# Substitutions in a Nanobody Against a Flavobacterium Response Regulator

The target is a response regulator from an unclassified Flavobacterium, possibly a single domain of it.

Target sequence: NNIQVDLTAGQIFNVLVVDDNSINQLITKKIIEKYNYKCTVVDSGLAALEMLDTLQFDVILMDINMPVMNGFETTRRIRRKGINTSIIALTAFDKEEISEEAIAAGINDILIKPFAPALLVKTINQLIYKVAEGPLV

Starting nanobody, numbered sequentially: QVQLAETGGGLVQPGGARTLSCAASESISSFSGMGWYRQAPGKPRELVAEIYLDGYKEYGDSLKGRFTISRDNAANTVNLQMNNLAPEDTALYYCNAKRSRGYKSYSYWGQGTQVTVSS

All structures and effects on binding described here are computed predictions, with no experiment behind them.

## Aspartate 54 to asparagine

The first variant changes aspartate 54 to asparagine in the binder's CDR2, and predicted binding is reduced. Asp54 rests against the target's Leu46. Asparagine keeps the shape and drops the charge, yet the variant has no reliable pose, a result this contact does not explain. The starting sequence remains the working design.

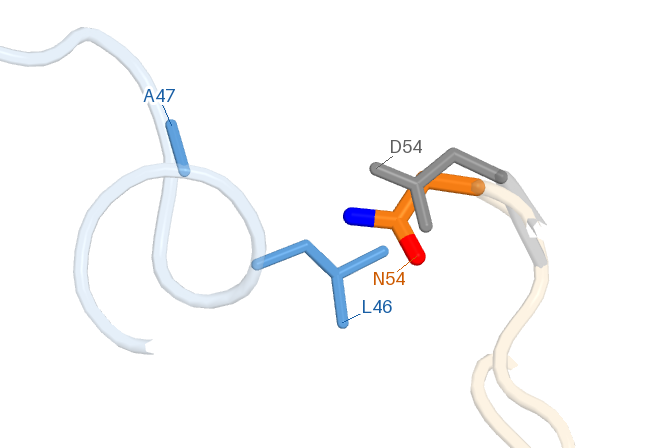
Asparagine replaces Asp54 near the target's Leu46 and Ala47, with the old side chain gray, the new one orange and the target blue. The close-ups each come from a single predicted structure, whose polar contacts are dashed; only those that persist from model to model count as bonds in the text.

## Tyrosine 103 to arginine

Changing tyrosine 103 to arginine in CDR3 gives a poorer predicted binder. The tyrosine lies against the target's Phe72, Phe93, Glu97 and Ile98 and hydrogen-bonds to Glu97, while its backbone bonds to the target's Asn70. Arginine could pair with a glutamate, but probably replaces the ring badly on this largely hydrophobic patch. No dependable pose emerges, and Tyr103 stays.

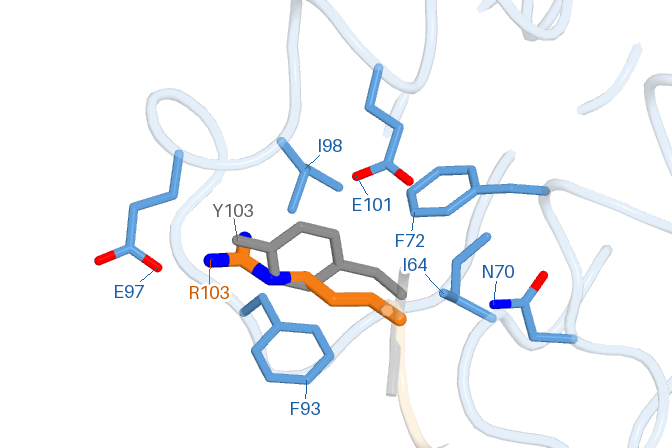
Arginine replaces Tyr103 beside the target's Phe72, Phe93, Glu97 and Ile98.

## Tyrosine 52 to methionine

With tyrosine 52 changed to methionine in CDR2, predicted binding is improved. Both side chains pack against the target's Leu46 and Arg77, and flexible methionine may fit between them more comfortably than a rigid ring. The binder's Ser100 loses a hydrogen bond to the backbone of target Val68, but the variant still becomes the working design.

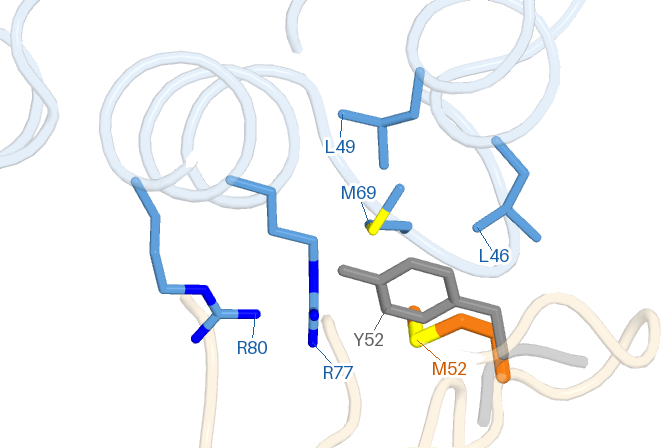
Methionine replaces Tyr52 near the target's Leu46, Met69 and Arg77.

## Lysine 98 to serine, serine 100 to isoleucine, serine 105 to leucine

Three CDR3 substitutions, lysine 98 to serine, serine 100 to isoleucine and serine 105 to leucine, are predicted to destabilize the complex severely. The binder's Lys98 sits near the like-charged target Arg77, so its removal could help. However, Ser100 hydrogen-bonds to the backbone of target Asn70 and Ser105 to target Arg76, and hydrocarbon side chains can do neither. The variant cannot be placed with confidence, and all three substitutions are dropped.

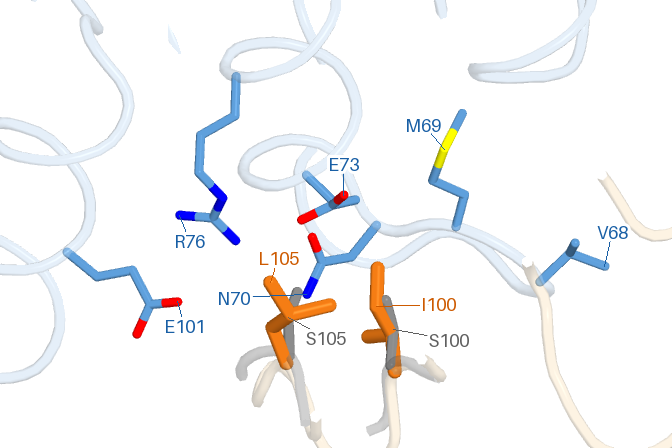
Isoleucine 100 and leucine 105 appear near the target's Asn70, Glu73 and Arg76.

## Aspartate 54 to phenylalanine

A variant changing aspartate 54 to phenylalanine ranks far lower. In the working design, Asp54 touches the target's Leu46 and lies near the target's negative Glu50. Phenylalanine removes that repulsion but may be too bulky and nonpolar beside a carboxylate. It yields no credible pose and is discarded.

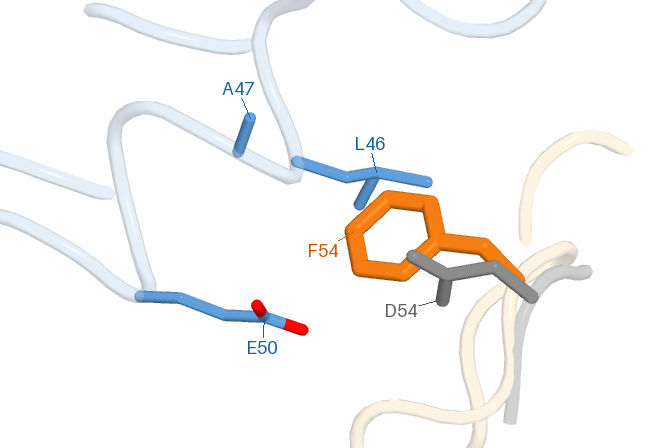
Phenylalanine replaces Asp54 beside the target's Leu46, Ala47 and Glu50.

## Methionine 52 to phenylalanine, aspartate 54 to asparagine, glutamate 58 to aspartate

Combining methionine 52 to phenylalanine, aspartate 54 to asparagine and glutamate 58 to aspartate is predicted to diminish binding. A rigid ring returns beside the target's Leu46 and Arg77, and the acid that forms salt bridges with the target's Arg77 and Arg80 is shortened. With the pose uncertain, no single substitution can be blamed. The working design stands.

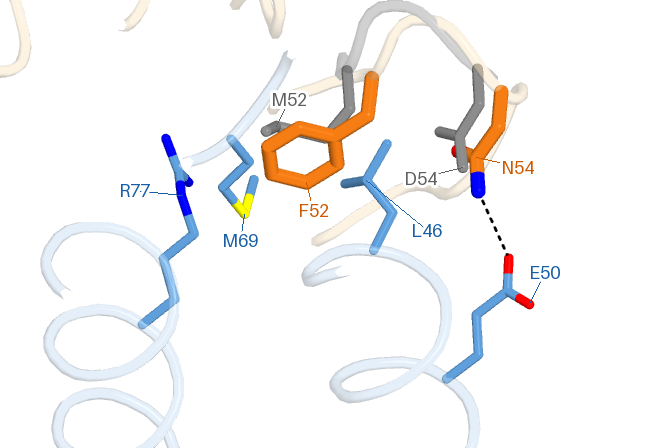
Phenylalanine 52 and asparagine 54 appear near the target's Leu46, Glu50 and Arg77.

## Tyrosine 56 to asparagine, serine 100 to lysine, tyrosine 103 to phenylalanine

When tyrosine 56 becomes asparagine, serine 100 lysine and tyrosine 103 phenylalanine, predicted binding is sharply reduced. The binder's Tyr56 packs against target Glu50 and hydrogen-bonds to target Asp53 and Lys81, a span asparagine may be too short to cover. Phenylalanine lacks the hydroxyl for bonding to target Glu97, and lysine may crowd target Asn70. No trustworthy pose distinguishes these possibilities, and the variant is set aside.

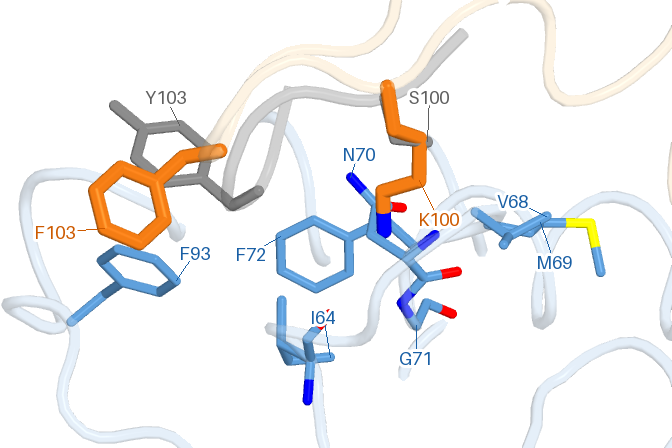
Phenylalanine 103 and lysine 100 appear near the target's Asn70, Phe72 and Phe93.

## Aspartate 54 to asparagine, serine 100 to aspartate, tyrosine 103 to lysine

Aspartate 54 to asparagine, serine 100 to aspartate and tyrosine 103 to lysine together make a much poorer predicted binder. Although position 54 sheds its charge, position 100 gains one near the target's Glu73, and position 103 loses the ring that covers the target's Phe72 and Phe93. Either could be costly, but the pose is unresolved. None is kept.

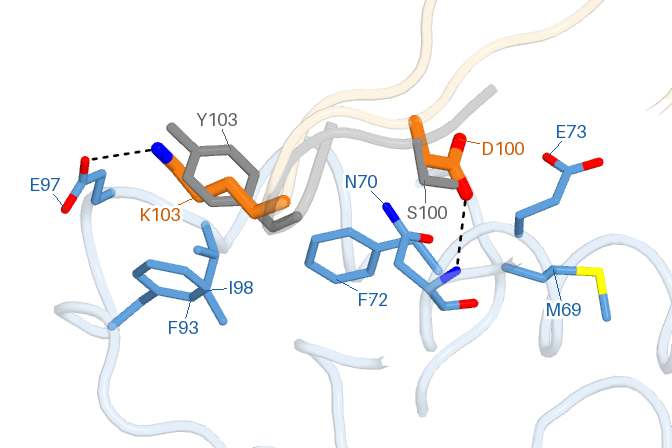
Lysine 103 and aspartate 100 appear near the target's Asn70, Glu73, Phe93 and Glu97.

## Glycine 102 to isoleucine

Changing glycine 102 to isoleucine is predicted to destabilize the complex greatly. Gly102 is one of three consecutive CDR3 residues whose backbones hydrogen-bond to the target's Asn70. A branched side chain may crowd this spot or restrict a turn that glycine makes easily. The variant finds no convincing pose, so glycine stays.

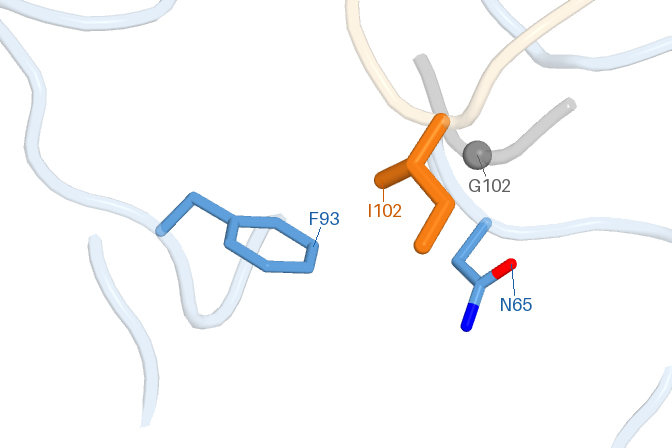
Isoleucine replaces Gly102 near the target's Asn65 and Phe93.

## Serine 105 to methionine

The variant changing serine 105 to methionine ranks lower. It trades a hydrogen bond to target Arg76 for packing against target Glu73. Ser100 regains its bond to the target's Val68 backbone and Asp54 escapes its repulsion, but the binder's Glu50 loses a salt bridge to target Arg80, and Tyr56 its bond to target Lys81. The polar losses apparently outweigh the gains, and serine is retained.

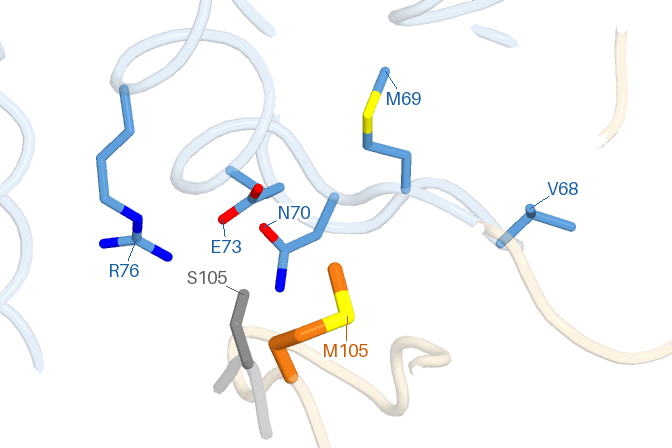
Methionine replaces Ser105 beside the target's Glu73 and Arg76.

## Aspartate 54 to asparagine, glutamate 58 to aspartate, lysine 98 to serine

Together, aspartate 54 to asparagine, glutamate 58 to aspartate and lysine 98 to serine are predicted to boost binding greatly. Two like-charge pairings become hydrogen bonds: Asn54 bonds to target Glu50 while still touching target Leu46, and Ser98 bonds to target Arg77. Asp58 keeps the salt bridge to target Arg80 but gives up the one to Arg77.

The interface also broadens. Framework Tyr37 hydrogen-bonds to target Arg80, framework Leu47 packs against it, and Met52 reaches target Met69. Relief of repulsion plausibly lets the surfaces settle together. Each substitution has already appeared in a lower-ranking variant, so the credit belongs to the combination, which becomes the working design.

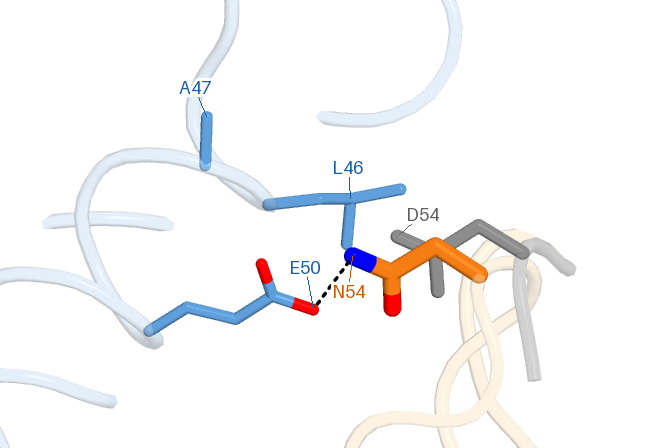
Asparagine replaces Asp54 beside the target's Leu46, Ala47 and Glu50.

## Glycine 102 to asparagine

With glycine 102 changed to asparagine, predicted binding is greatly reduced. The backbone bond to target Asn70 survives and the side chain adds packing against target Phe93, so the contacts do not account for the decline. Strain in the loop is one possibility. Glycine is kept.

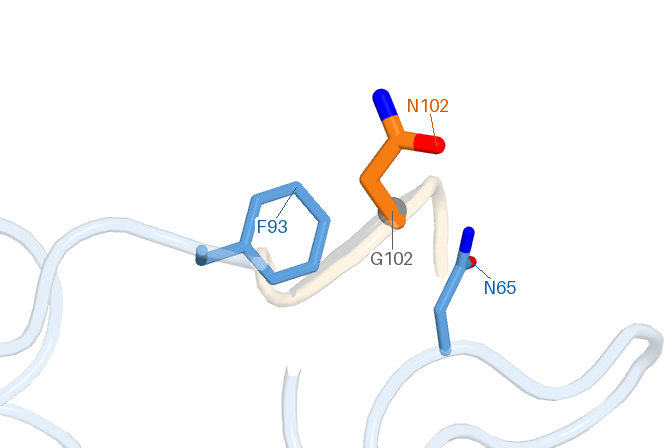
Asparagine replaces Gly102 near the target's Asn65 and Phe93.

## Serine 32 to isoleucine, glutamate 50 to serine, serine 105 to aspartate

A binder changing serine 32 to isoleucine, glutamate 50 to serine and serine 105 to aspartate ranks far lower. In the working design, Ser32 of CDR1 touches target Val68 and Met69, the binder's Glu50 forms salt bridges with target Arg77 and Arg80, and Ser105 now bonds to target Glu73.

The variant docks elsewhere, with Ile32 against the target's Phe13 and Ile128, Ser50 against its Tyr129 and Asp105 against its Lys130. Removing two salt bridges and placing an acid by target Glu73 may both disfavor the original site. The variant is dropped.

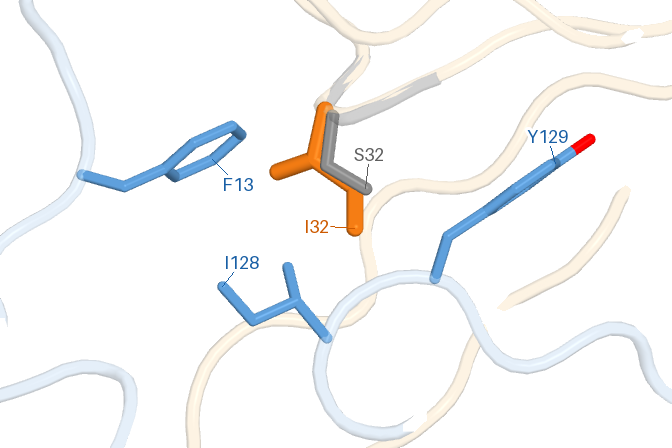
Isoleucine replaces Ser32 near the target's Phe13, Ile128 and Tyr129.

## Serine 100 to arginine

On its own, serine 100 to arginine is predicted to diminish binding steeply. Ser100 nestles against the target's Met69 and Asn70 and hydrogen-bonds to the backbone of the latter. Arginine offers hydrogen-bond donors too, but is probably much too long for the space. Its pose is unreliable, and serine stays.

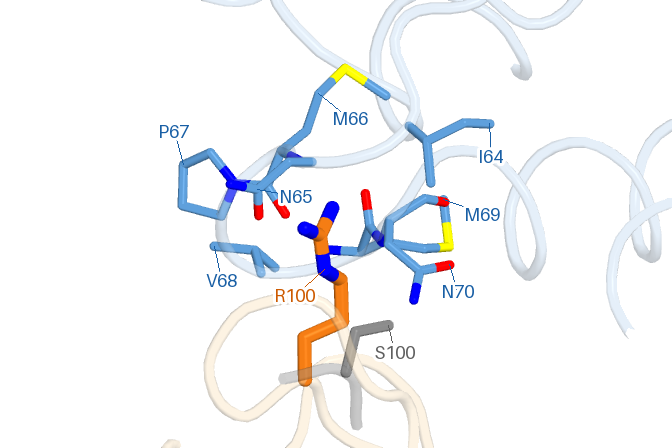
Arginine replaces Ser100 beside the target loop from Ile64 to Asn70.

## Tyrosine 56 to histidine, serine 100 to isoleucine, serine 105 to lysine

Tyrosine 56 to histidine, serine 100 to isoleucine and serine 105 to lysine produce a far poorer predicted binder. Tyr56 now packs against the target's Leu49, Glu50 and Asp53 and bonds to its Asp53 and Lys81, more than a smaller ring may manage. Isoleucine removes the hydroxyl at 100, and lysine comes near target Arg76 as well as Glu73. Without a firm pose these effects are inseparable, and none is adopted.

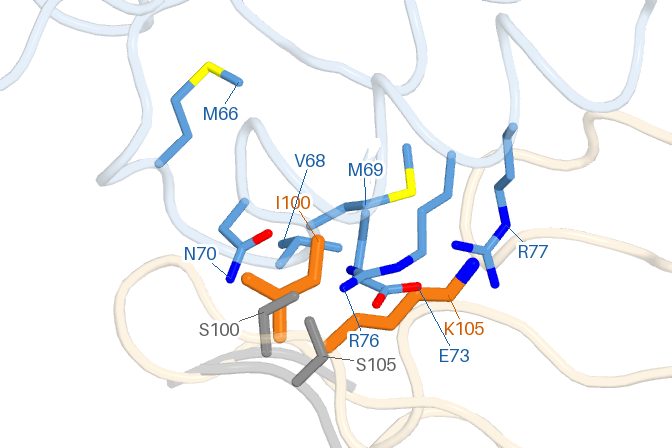
Isoleucine 100 and lysine 105 appear near the target's Asn70, Glu73 and Arg76.

## Glycine 102 to proline

Changing glycine 102 to proline is predicted to destabilize the complex. Proline touches target Phe93 but has no backbone NH, and the position's bond to target Asn70 disappears. The binder's Arg101 gains such a bond, while Tyr103 loses its own along with its contacts to target Glu97. This suggests a rearranged loop, and the working design is unchanged.

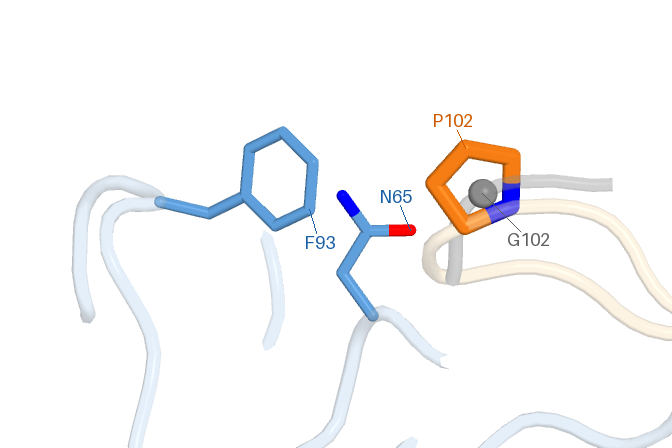
Proline replaces Gly102 near the target's Asn65 and Phe93.

## Serine 100 to leucine

Predicted binding is strongly reduced when serine 100 becomes leucine. Leucine might seem suited to the target's Met69, but it cannot bond to the target's Asn70 backbone, and no secure pose is found. Since arginine fares similarly, size is a likely common cause. Serine remains.

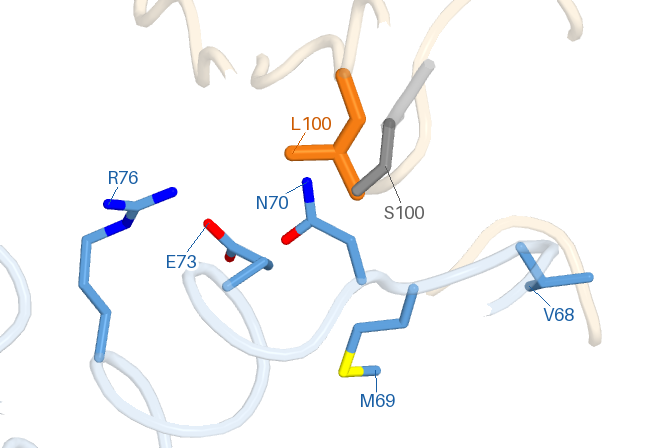
Leucine replaces Ser100 near the target's Met69, Asn70 and Glu73.

## Leucine 53 to glutamine, aspartate 58 to phenylalanine, serine 105 to phenylalanine

The combination of leucine 53 to glutamine, aspartate 58 to phenylalanine and serine 105 to phenylalanine ranks much lower. Leu53 only grazes target Leu46 and Val68, whereas Gln53 packs against Val68, and Ser32 gains a bond to that residue's backbone. Phe58 exchanges the salt bridge with target Arg80 for contact with target Leu46 and Leu49. Phe105 touches target Glu73 without bonding to it.

Tyr37 and Ser98 also lose their bonds to the target's arginines, and Tyr56 leaves target Leu49. The added packing seems a poor substitute for this polar network, and the variant is not kept.

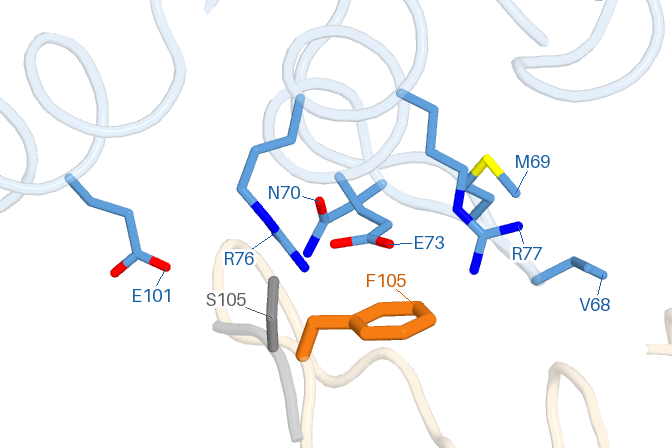
Phenylalanine replaces Ser105 near the target's Glu73, Arg76 and Arg77.

## What the target wants from a binder

The best design carries tyrosine 52 to methionine, aspartate 54 to asparagine, glutamate 58 to aspartate and lysine 98 to serine. It ranks far higher than the start, and its interface is predicted with confidence.

Final sequence: QVQLAETGGGLVQPGGARTLSCAASESISSFSGMGWYRQAPGKPRELVAEIMLNGYKDYGDSLKGRFTISRDNAANTVNLQMNNLAPEDTALYYCNASRSRGYKSYSYWGQGTQVTVSS

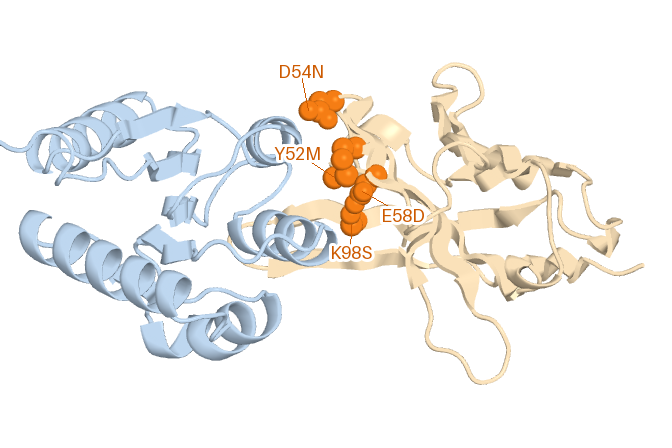
The final complex shows the target in pale blue, the binder in pale orange and the substituted side chains as orange spheres.

Around the target's Arg77 and Arg80, the predictions favor acids at binder positions 50 and 58, supported by Tyr37 and Leu47. They favor small, neutral hydrogen-bonding residues at 54 and 98, facing target Glu50 and Arg77, though only as a set with Asp58. Flexible methionine at 52 suits the target's Leu46 and Met69, and Tyr56 spans its Asp53 and Lys81, although position 56 is never varied alone.

In CDR3, the predictions favor a compact loop whose backbone grips target Asn70: serine at 100, glycine at 102, tyrosine at 103 over the patch around target Phe72 and Phe93, and serine at 105 beside target Glu73. They disfavor larger side chains at 100, 102 and 105, a positive charge in place of the ring at 103, and hydrophobic contact gained at the expense of salt bridges and hydrogen bonds.